# Side-chain changes in an antibody Fv designed against a molybdopterin synthase sulfur carrier subunit

The starting design is an antibody Fv whose heavy chain (HC) and light chain (LC) both rest on the target, the molybdopterin synthase sulfur carrier subunit from Armatimonadota. All structures and binding outcomes here are computed, and none has been measured.

Target sequence: MTFEVKLFAYLREEHGDSVVVDSSPTAEALLERLYSMGIDTSACRLAVNQEFVEPSFAIKEGDELAVIPPVSGG

Starting design: VH: EVQLVQSGAEVKEPGSSVKVSCKASGGSLSFYSISWVRQAPGQGLEWMGVIFPLFGYTNYAQKFQGRVTITADESTTTVYMELSSLRSDDTALYYCARNPRKRREEDDPDKDKSPWGQGTLVTVSS VL: AIRMTQSPSSLSASVGDRVTITCRASQSISSYLNWYQQKPGKAPKVLIYGASSLESGVPSRFSGSGSGTDFTLTISRLQPEDFATYYCQQYNNEFGSFGGGTKVEIK

In silico complex, binder last:
């Protein structure tokens, strides 16, 4: 599935405001896919519709997705 | 239902600061983003900035960068906006607002209502 | 910064008219656009979020459409309570600029 993912803090500065990615529709798979594309998601959490979700959370088309790094400006 | 209740009107001298509070009642702040928006007399809406309390993230409109600070106190479910170096053209009605968020069709349609506070008039005397 | 150009700035209409208000973004904002209604002396309220999703309790005569840069709010059969000012707002990159507003007045 194709997802648009908003990036925050240092990820946004390095990679832009958002990225489009093809991934299996789980939070864990999305984060792993982004990591494989060179976006360092190793310490990040996914937010779906402004809520943090568990790694197995099923993502749907139309969900608003954001990768939230630990402590902004940290 | 979440309600946003703002602190009362203020009259300030030029060069001073104002800190407006926005208390969420009937719910938690941690799942929502809150914007601050102002409206000068007879003018349109002007977005000032946003806070995502759960994410620990803020973003400010370029016009206000360096003068505005938005903070949250999750223990009291209150968001604050502080605007410094006040001048006469900062006279406006200041609103806090919970930003809308997408929800799935199967979600409870009342879960994600997007209330605005009642507004706080800040008058900067000339 | 993303500039939002809203048109018209004002319009006059009669009860029962179909009213169309547009917003144009200076760059693509996907579908990250909200529509608000504001009556004099009141806080704004959300009508439409995500370009086309109707907020709970908003009458079905309100509809939103568009994606990318061009967006439309339509009121299919204007009612007396719909005379108000309408604003669009983008939220694409957590930068929430508003359009200039459209005042809908009774003819």
């Amino acid at each position: 599935m194709t997802f648009e993912v908003k990036l925050f803090a240092y990820l946004r500065e390095e990679h832009g405001d958002s990225v489009v990615v093809d991934s299996s529709p789980t939070a864990e798979a999305l984060l792993e896919r982004l990591y494989s594309m060179g976006i360092d998601t190793s310490a990040c959490r996914l937010a779906v519709n402004q809520e943090f979700v568990e790694p197995s959370f099923a993502i749907k088309e139309g969900d608003e997705l954001a990768v939230i790094p630990p402590v902004s400006g940290g | 239902e979440v309600q946003l209740v703002q602190s009362g009107a203020e009259v300030k001298e030029p060069g001073s600061s104002v800190k407006v509070s926005c208390k969420a009642s009937g719910g938690s702040l941690s799942f929502y983003s809150i914007s601050w928006v102002r409206q000068a007399p007879g003018q349109g809406l002007e977005w000032m900035g946003v806070i995502f309390p759960l994410f620990g993230y803020t973003n400010y409109a370029q016009k206000f960068q360096g003068r505005v600070t938005i903070t949250a106190d999750e223990s009291t479910t209150t968001v604050y906006m502080e605007l410094s170096s006040l001048r006469s053209d900062d006279t406006a009605l200041y609103y806090c607002a919970r930003n809308p968020r997408k929800r799935r069709e199967e979600d409870d349609p009342d879960k994600d209502k997007s209330p605005w506070g009642q507004g706080t008039l800040v008058t900067v005397s000339s | 910064a993303i500039r939002m150009t809203q048109s018209p700035s004002s319009l006059s209409a009669s009860v029962g008219d179909r009213v169309t208000i547009t917003c144009r973004a200076s760059q693509s904002i996907s579908s990250y656009l909200n529509w608000y209604q504001q009556k004099p002396g009141k806080a704004p309220k959300v009508l439409i979020y995500g370009a086309s999703s109707l907020e709970s309790g908003v009458p079905s005569r309100f509809s939103g459409s568009g994606s990318g840069t061009d967006f439309t709010l339509t009121i299919s059969r204007l009612q007396p309570e719909d005379f108000a000012t309408y604003y669009c707002q983008q939220y694409n990159n957590e930068f929430g600029s508003f359009g200039g507003g459209t005042k809908v007045e009774i003819k």

Numbering is sequential along each chain, and residues without an HC or LC label belong to the target. CDR-H2 covers a largely hydrophobic patch comprising F8, A47, F52 and I68. CDR-H1 meets Q50 and E51, CDR-H3 forms salt bridges with E51, K60 and D63, and the LC lies mainly against K6, F8 and E64. Each mutant is built on and compared with the template, the best design up to that point.

## 1. HC F55A and LC Y32F

The changes are F to A at HC position 55 and Y to F at LC position 32. Their predicted annotation is affinity-neutral, and the template is kept.

HC F55, in CDR-H2, touches F8, A47, Q50, F52 and I68, whereas alanine retains only F52 and I68. LC F32, in CDR-L1, lies against K6 and E64 as the tyrosine does, suggesting that the hydroxyl is dispensable. LC E94 leaves F8, but CDR-H1 gains contacts with E51 and F52, which may offset the losses.

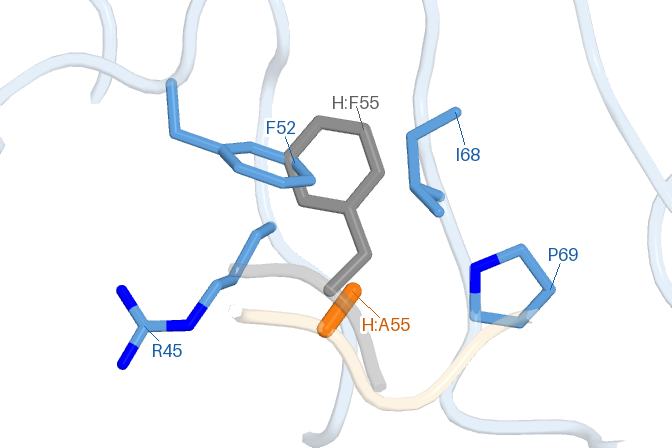
HC F55A near target R45, F52, I68 and P69, with the old binder laid onto the new pose, the old side chain gray, the new one orange and target residues blue. Each close-up shows one of several predicted models, with close polar atoms joined by dashes; the text follows the consensus of the predictions, so the two can differ.

## 2. HC L54T and HC K102R

Incorporating L to T at HC position 54 and K to R at HC position 102 is predicted to reduce affinity sharply. The template stands.

HC L54 rests on target F52, and HC K102, in CDR-H3, lies along N49 and E64. The mutant cannot be placed reliably, so its contacts are unknown. Threonine may be too short and polar for an aromatic partner, or arginine's broader tip may fit poorly.

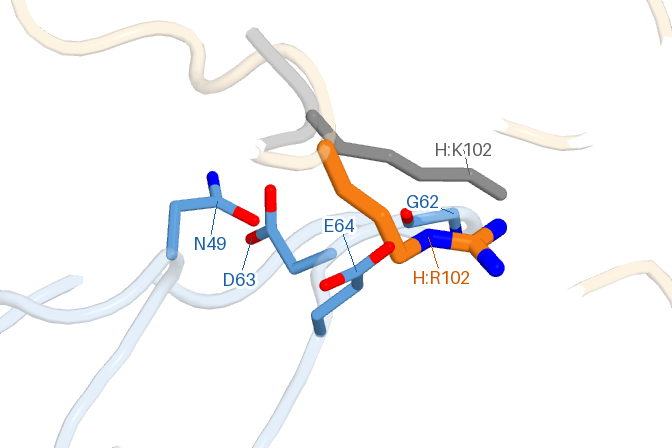
HC K102R near target N49, G62, D63 and E64, with the mutant laid onto the earlier design's pose.

## 3. HC L54I and HC R101H

A mutant with L to I at HC position 54 and R to H at HC position 101 is assessed against the template. Its predicted binding is far worse, and it is dropped.

HC R101, in CDR-H3, bridges to E51, contacts Q50 and hydrogen-bonds to the N49 backbone. Shorter and mostly uncharged, histidine is unlikely to do all three. No dependable pose emerges, however, and isoleucine's different branching beside target F52 could also contribute.

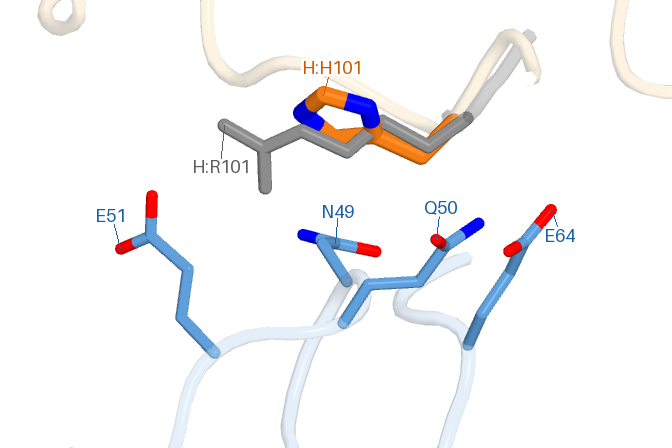
HC R101H with target N49, Q50, E51 and E64.

## 4. LC Y32A and LC Y91K

What Y to A at LC position 32 and Y to K at LC position 91 do to predicted binding is weaken it greatly. Neither is retained.

Both tyrosines lie against E64. LC Y32 also touches K6, while LC Y91, in CDR-L3, hydrogen-bonds to E64 and, through its backbone, to K6. The mutant's placement is uncertain, but a lysine that could pair with E64 apparently cannot make up for two lost rings.

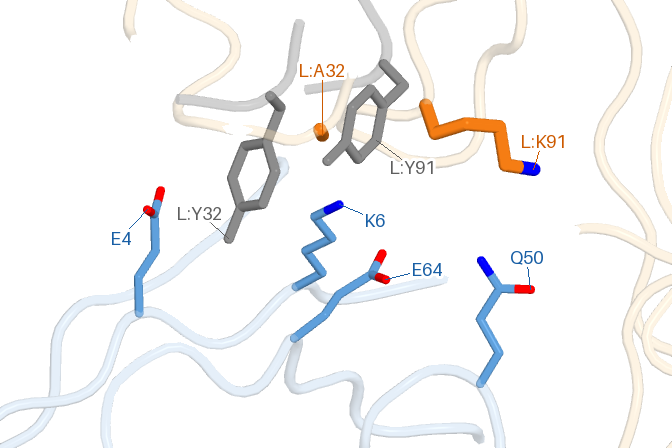
LC Y91K and LC Y32A with target E4, K6, Q50 and E64.

## 5. HC F52W and LC S31T

Given F to W at HC position 52 and S to T at LC position 31, the model expects improved binding. This mutant becomes the template.

HC F52, in CDR-H2, touches only F8, whereas the larger tryptophan spans target A47, Q50, E51, F52 and I68, taking over A47 and Q50 from HC F55. HC F31 gains packing and a backbone hydrogen bond with target F52, HC Y32 meets E51, and LC Y91 loses its bond to K6. LC position 31 makes no consistent contact with either side chain, so tryptophan is the likelier cause, although it is not tested alone.

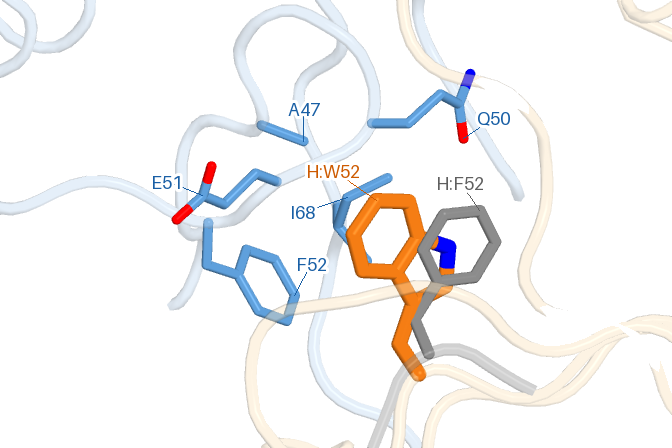
HC F52W with target A47, Q50, E51, F52 and I68, the old binder laid onto the new pose.

## 6. LC Y91K and LC F95M

The changes are Y to K at LC position 91 and F to M at LC position 95. They are annotated as strongly affinity-reducing in the prediction and are discarded.

In the template, LC Y91 packs and hydrogen-bonds with E64, and its CDR-L3 neighbour LC F95 touches F8. Flexible chains may replace these flat rings poorly, though there is no reliable pose to show it. Both mutants carrying LC K91 fare badly, each with a second change.

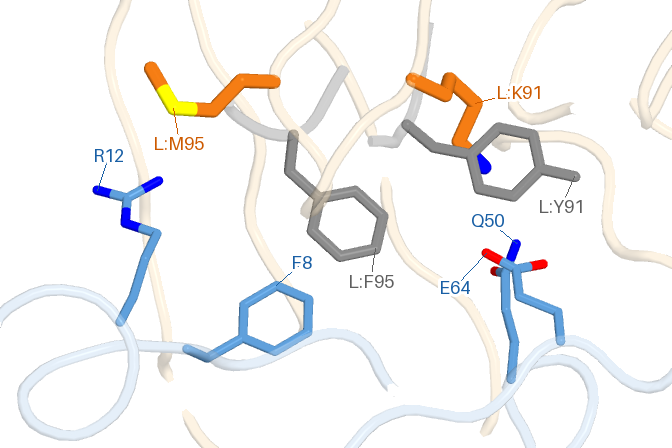
LC Y91K and LC F95M with target F8, R12, Q50 and E64.

## 7. HC L54V and LC Y32D

Incorporating L to V at HC position 54 and Y to D at LC position 32 is expected to cut affinity severely. The template is unchanged.

The model finds no convincing placement. Aspartate could attract K6, but it removes the ring and puts negative charge near E64. Valine may reach target F52 less well than leucine. All three replacements of HC L54 branch close to the backbone, but each comes with another change, so a need for leucine is unproven.

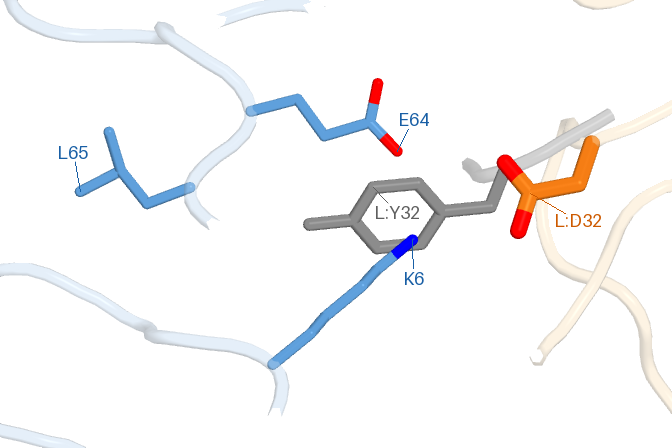
LC Y32D with target K6, E64 and L65.

## 8. HC R104G

The mutant with R to G at HC position 104 is compared with the template. Its computed binding is much worse, and it is set aside.

HC R104, in CDR-H3, lies along F57 and K60, hydrogen-bonds to the A58 backbone and forms a salt bridge with D63. These interactions evidently outweigh its closeness to the positive K60. Glycine removes the side chain and may loosen the loop, and no trustworthy pose remains.

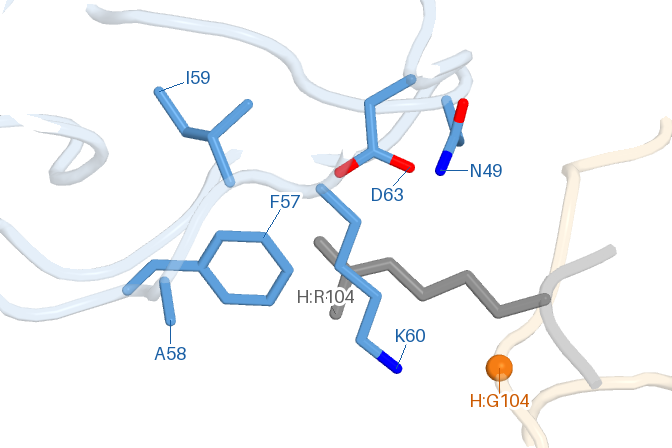
HC R104G with target N49, F57, A58, I59, K60 and D63.

## 9. HC Y57F and HC T58P

The predicted effect of Y to F at HC position 57 and T to P at HC position 58 is to weaken binding greatly. Both are dropped.

In the template, HC Y57 touches F8, I68, P69 and V71, while HC T58 has no consistent partner. Phenylalanine preserves the ring, so suspicion falls on proline, which restricts the CDR-H2 backbone and lacks an amide hydrogen. With two changes and an unresolved pose, the lost hydroxyl cannot be ruled out.

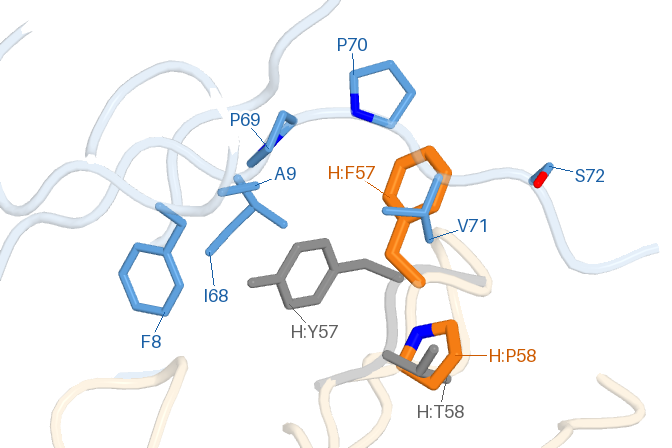
HC Y57F and HC T58P near target F8, I68, P69 and V71, with the mutant laid onto the earlier design's pose.

## 10. HC R104S and LC F95L

Given R to S at HC position 104 and F to L at LC position 95, the model expects greatly diminished binding. The template is kept.

The mutant has no reliable placement. Serine lacks the reach and charge that tie HC R104 to A58 and D63, which fits the glycine result. Leucine may also alter the LC contact with F8, but its share cannot be separated.

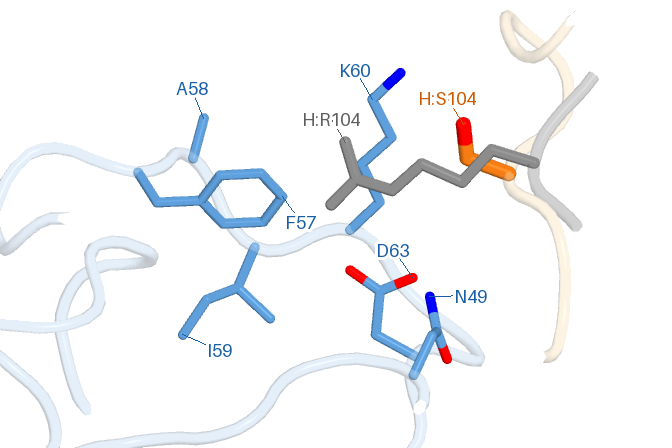
HC R104S with target N49, F57, A58, I59, K60 and D63.

## 11. HC F31D

The predicted annotation for F to D at HC position 31 is strongly affinity-reducing. The change is not kept.

Aspartate preserves the backbone hydrogen bond from CDR-H1 to target F52, but gives up packing against that ring and sits beside the negative E51. HC S33 also loses its hydrogen bond to Q50, and HC R101 its packing against N49. Charge repulsion is a plausible cause.

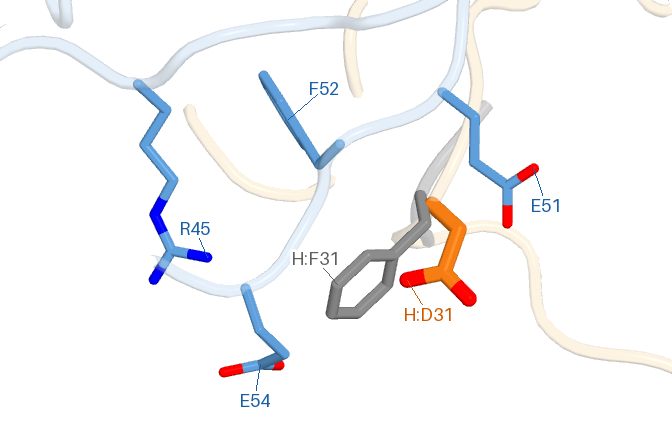
HC F31D with target R45, E51, F52 and E54.

## 12. HC F55I

Incorporating F to I at HC position 55 is predicted to boost affinity. This mutant becomes the template.

With HC W52 in place, HC F55 touches C44, R45, I68, P69 and P70. Isoleucine keeps C44, R45 and P70 and exchanges the others for target F52, while HC R101 loses its packing against N49. The contacts do not clearly explain the gain, but a compact hydrophobic group may fit better beside the tryptophan.

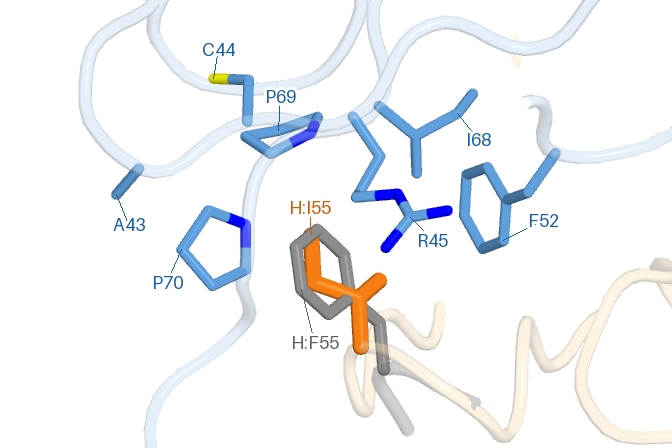
HC F55I with target C44, R45, F52, I68, P69 and P70.

## 13. HC Y32L and HC S33P

A mutant with Y to L at HC position 32 and S to P at HC position 33 is weighed against the template. Its modelled binding is worse, and it is discarded.

Leucine touches E51 as the tyrosine does. Proline still touches Q50 but cannot make serine's hydrogen bond to it. That lost bond may explain the decline, although the smaller leucine or a stiffer CDR-H1 could contribute.

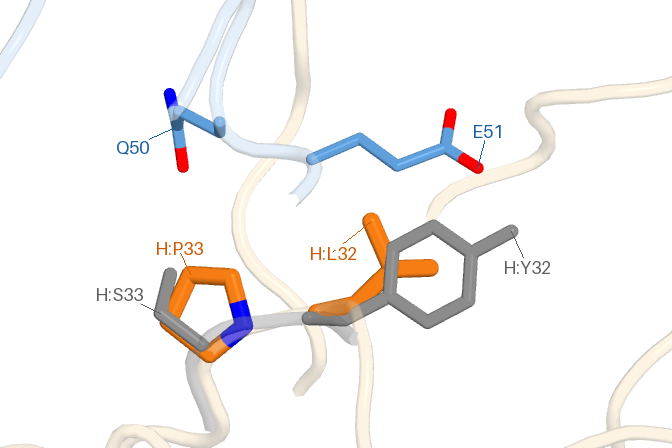
HC Y32L and HC S33P with target Q50 and E51.

## 14. LC Y91V

What Y to V at LC position 91 does to computed binding is weaken it sharply. The template stands.

Valine has neither the hydroxyl nor the long, flat surface that LC Y91 offers E64, and the mutant cannot be positioned with confidence. This single change shows that the prediction depends on the tyrosine, consistent with both lysine mutants.

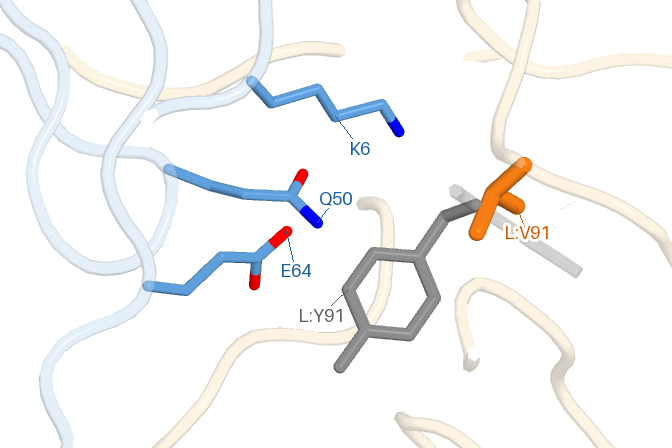
LC Y91V with target K6, Q50 and E64.

## 15. HC F31N and LC G96S

Given F to N at HC position 31 and G to S at LC position 96, the model expects improved binding. Both changes enter the template.

Asparagine keeps the packing and backbone hydrogen bond with target F52. It resembles aspartate in size but is neutral, supporting the idea that charge is the problem in mutant 11. LC position 96 has no consistent contact before or after, though serine might steady CDR-L3. HC I55 leaves C44 and R45, and HC Y57 leaves P69. The contacts do not account for the gain, and neither change can be credited alone.

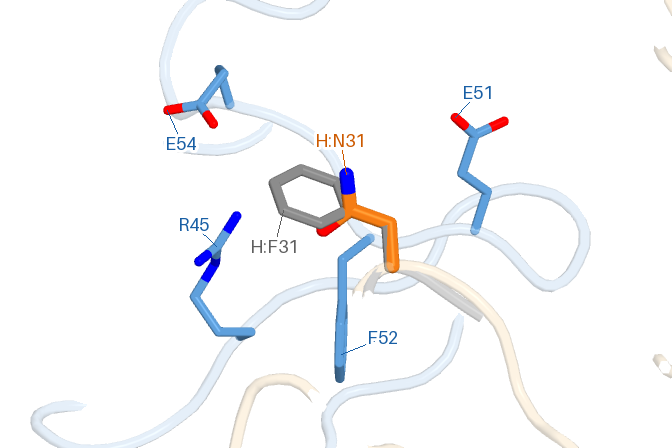
HC F31N with target R45, E51, F52 and E54.

## 16. LC N92D and LC F95Y

The changes are N to D at LC position 92 and F to Y at LC position 95. Their predicted annotation is affinity-neutral, so the template is kept.

LC N92, in CDR-L3, hydrogen-bonds to K6 through both backbone and side chain, and aspartate replaces these bonds with a salt bridge. LC position 95 only grazes R12 with either ring, and HC Y57 regains P69.

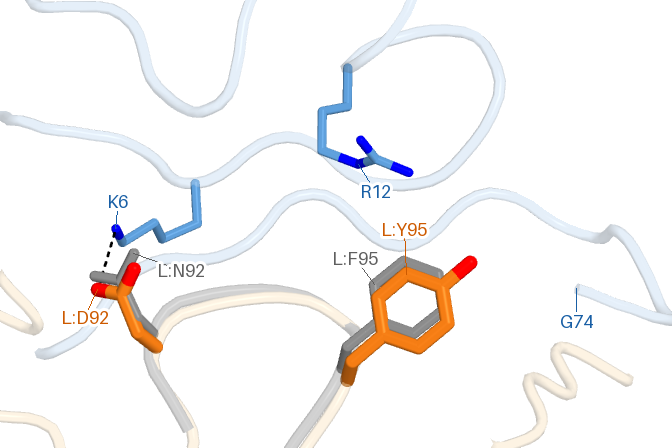
LC N92D and LC F95Y with target K6, R12 and G74.

## 17. LC N92D

Incorporating N to D at LC position 92 alone is predicted to leave affinity essentially unaltered. It is not adopted.

The salt bridge with K6 again replaces the hydrogen bonds, apparently an even trade, perhaps because charged groups are costly to strip of water. The match with mutant 16 suggests that tyrosine at LC position 95 also makes little difference.

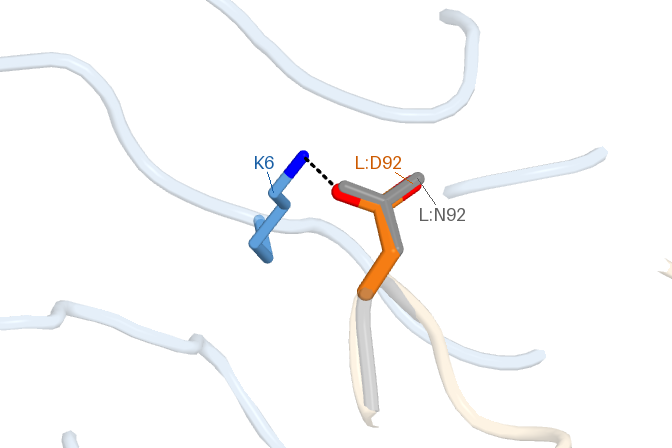
LC N92D with target K6.

## The final design and the target's preferences

The best design is mutant 15, which carries HC F31N, HC F52W, HC F55I, LC S31T and LC G96S. Its modelled interface is confident, and its predicted binding is far better than the starting design's.

Final design: VH: EVQLVQSGAEVKEPGSSVKVSCKASGGSLSNYSISWVRQAPGQGLEWMGVIWPLIGYTNYAQKFQGRVTITADESTTTVYMELSSLRSDDTALYYCARNPRKRREEDDPDKDKSPWGQGTLVTVSS VL: AIRMTQSPSSLSASVGDRVTITCRASQSISTYLNWYQQKPGKAPKVLIYGASSLESGVPSRFSGSGSGTDFTLTISRLQPEDFATYYCQQYNNEFSSFGGGTKVEIK

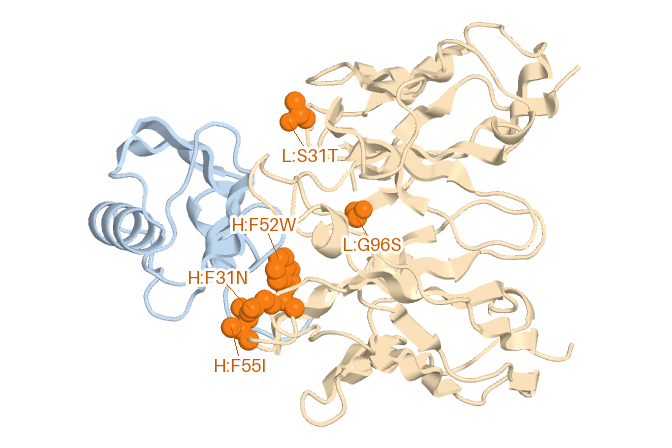
The whole final complex, with the target pale blue, the binder pale orange and side chains that differ from the start as orange spheres.

The predictions favor hydrophobic CDR-H2 side chains over target F8, A47, F52 and I68: a large ring at HC position 52 and a compact isoleucine at HC position 55, flanked by HC L54 and HC Y57. In the final model, HC T58 makes backbone hydrogen bonds with V71 and G73, an arrangement that proline could disturb.

On the polar surface, they favor HC R104 reaching A58 and D63, and LC Y91 against E64, the two residues whose replacement alone leaves no reliable pose. Paired changes give weaker support for HC R101 at E51, HC K102 along N49 and E64, hydrogen bonding from HC S33 to Q50, and an aromatic ring at LC position 32. HC position 31 accepts a neutral side chain, and LC position 92 accepts either asparagine or aspartate at K6.

The predictions disfavor shortening HC R104 or LC Y91 and placing negative charge beside E51. Less certainly, they also argue against aspartate near E64 at LC position 32, proline at HC positions 33 and 58, and replacing HC L54 with threonine, isoleucine or valine.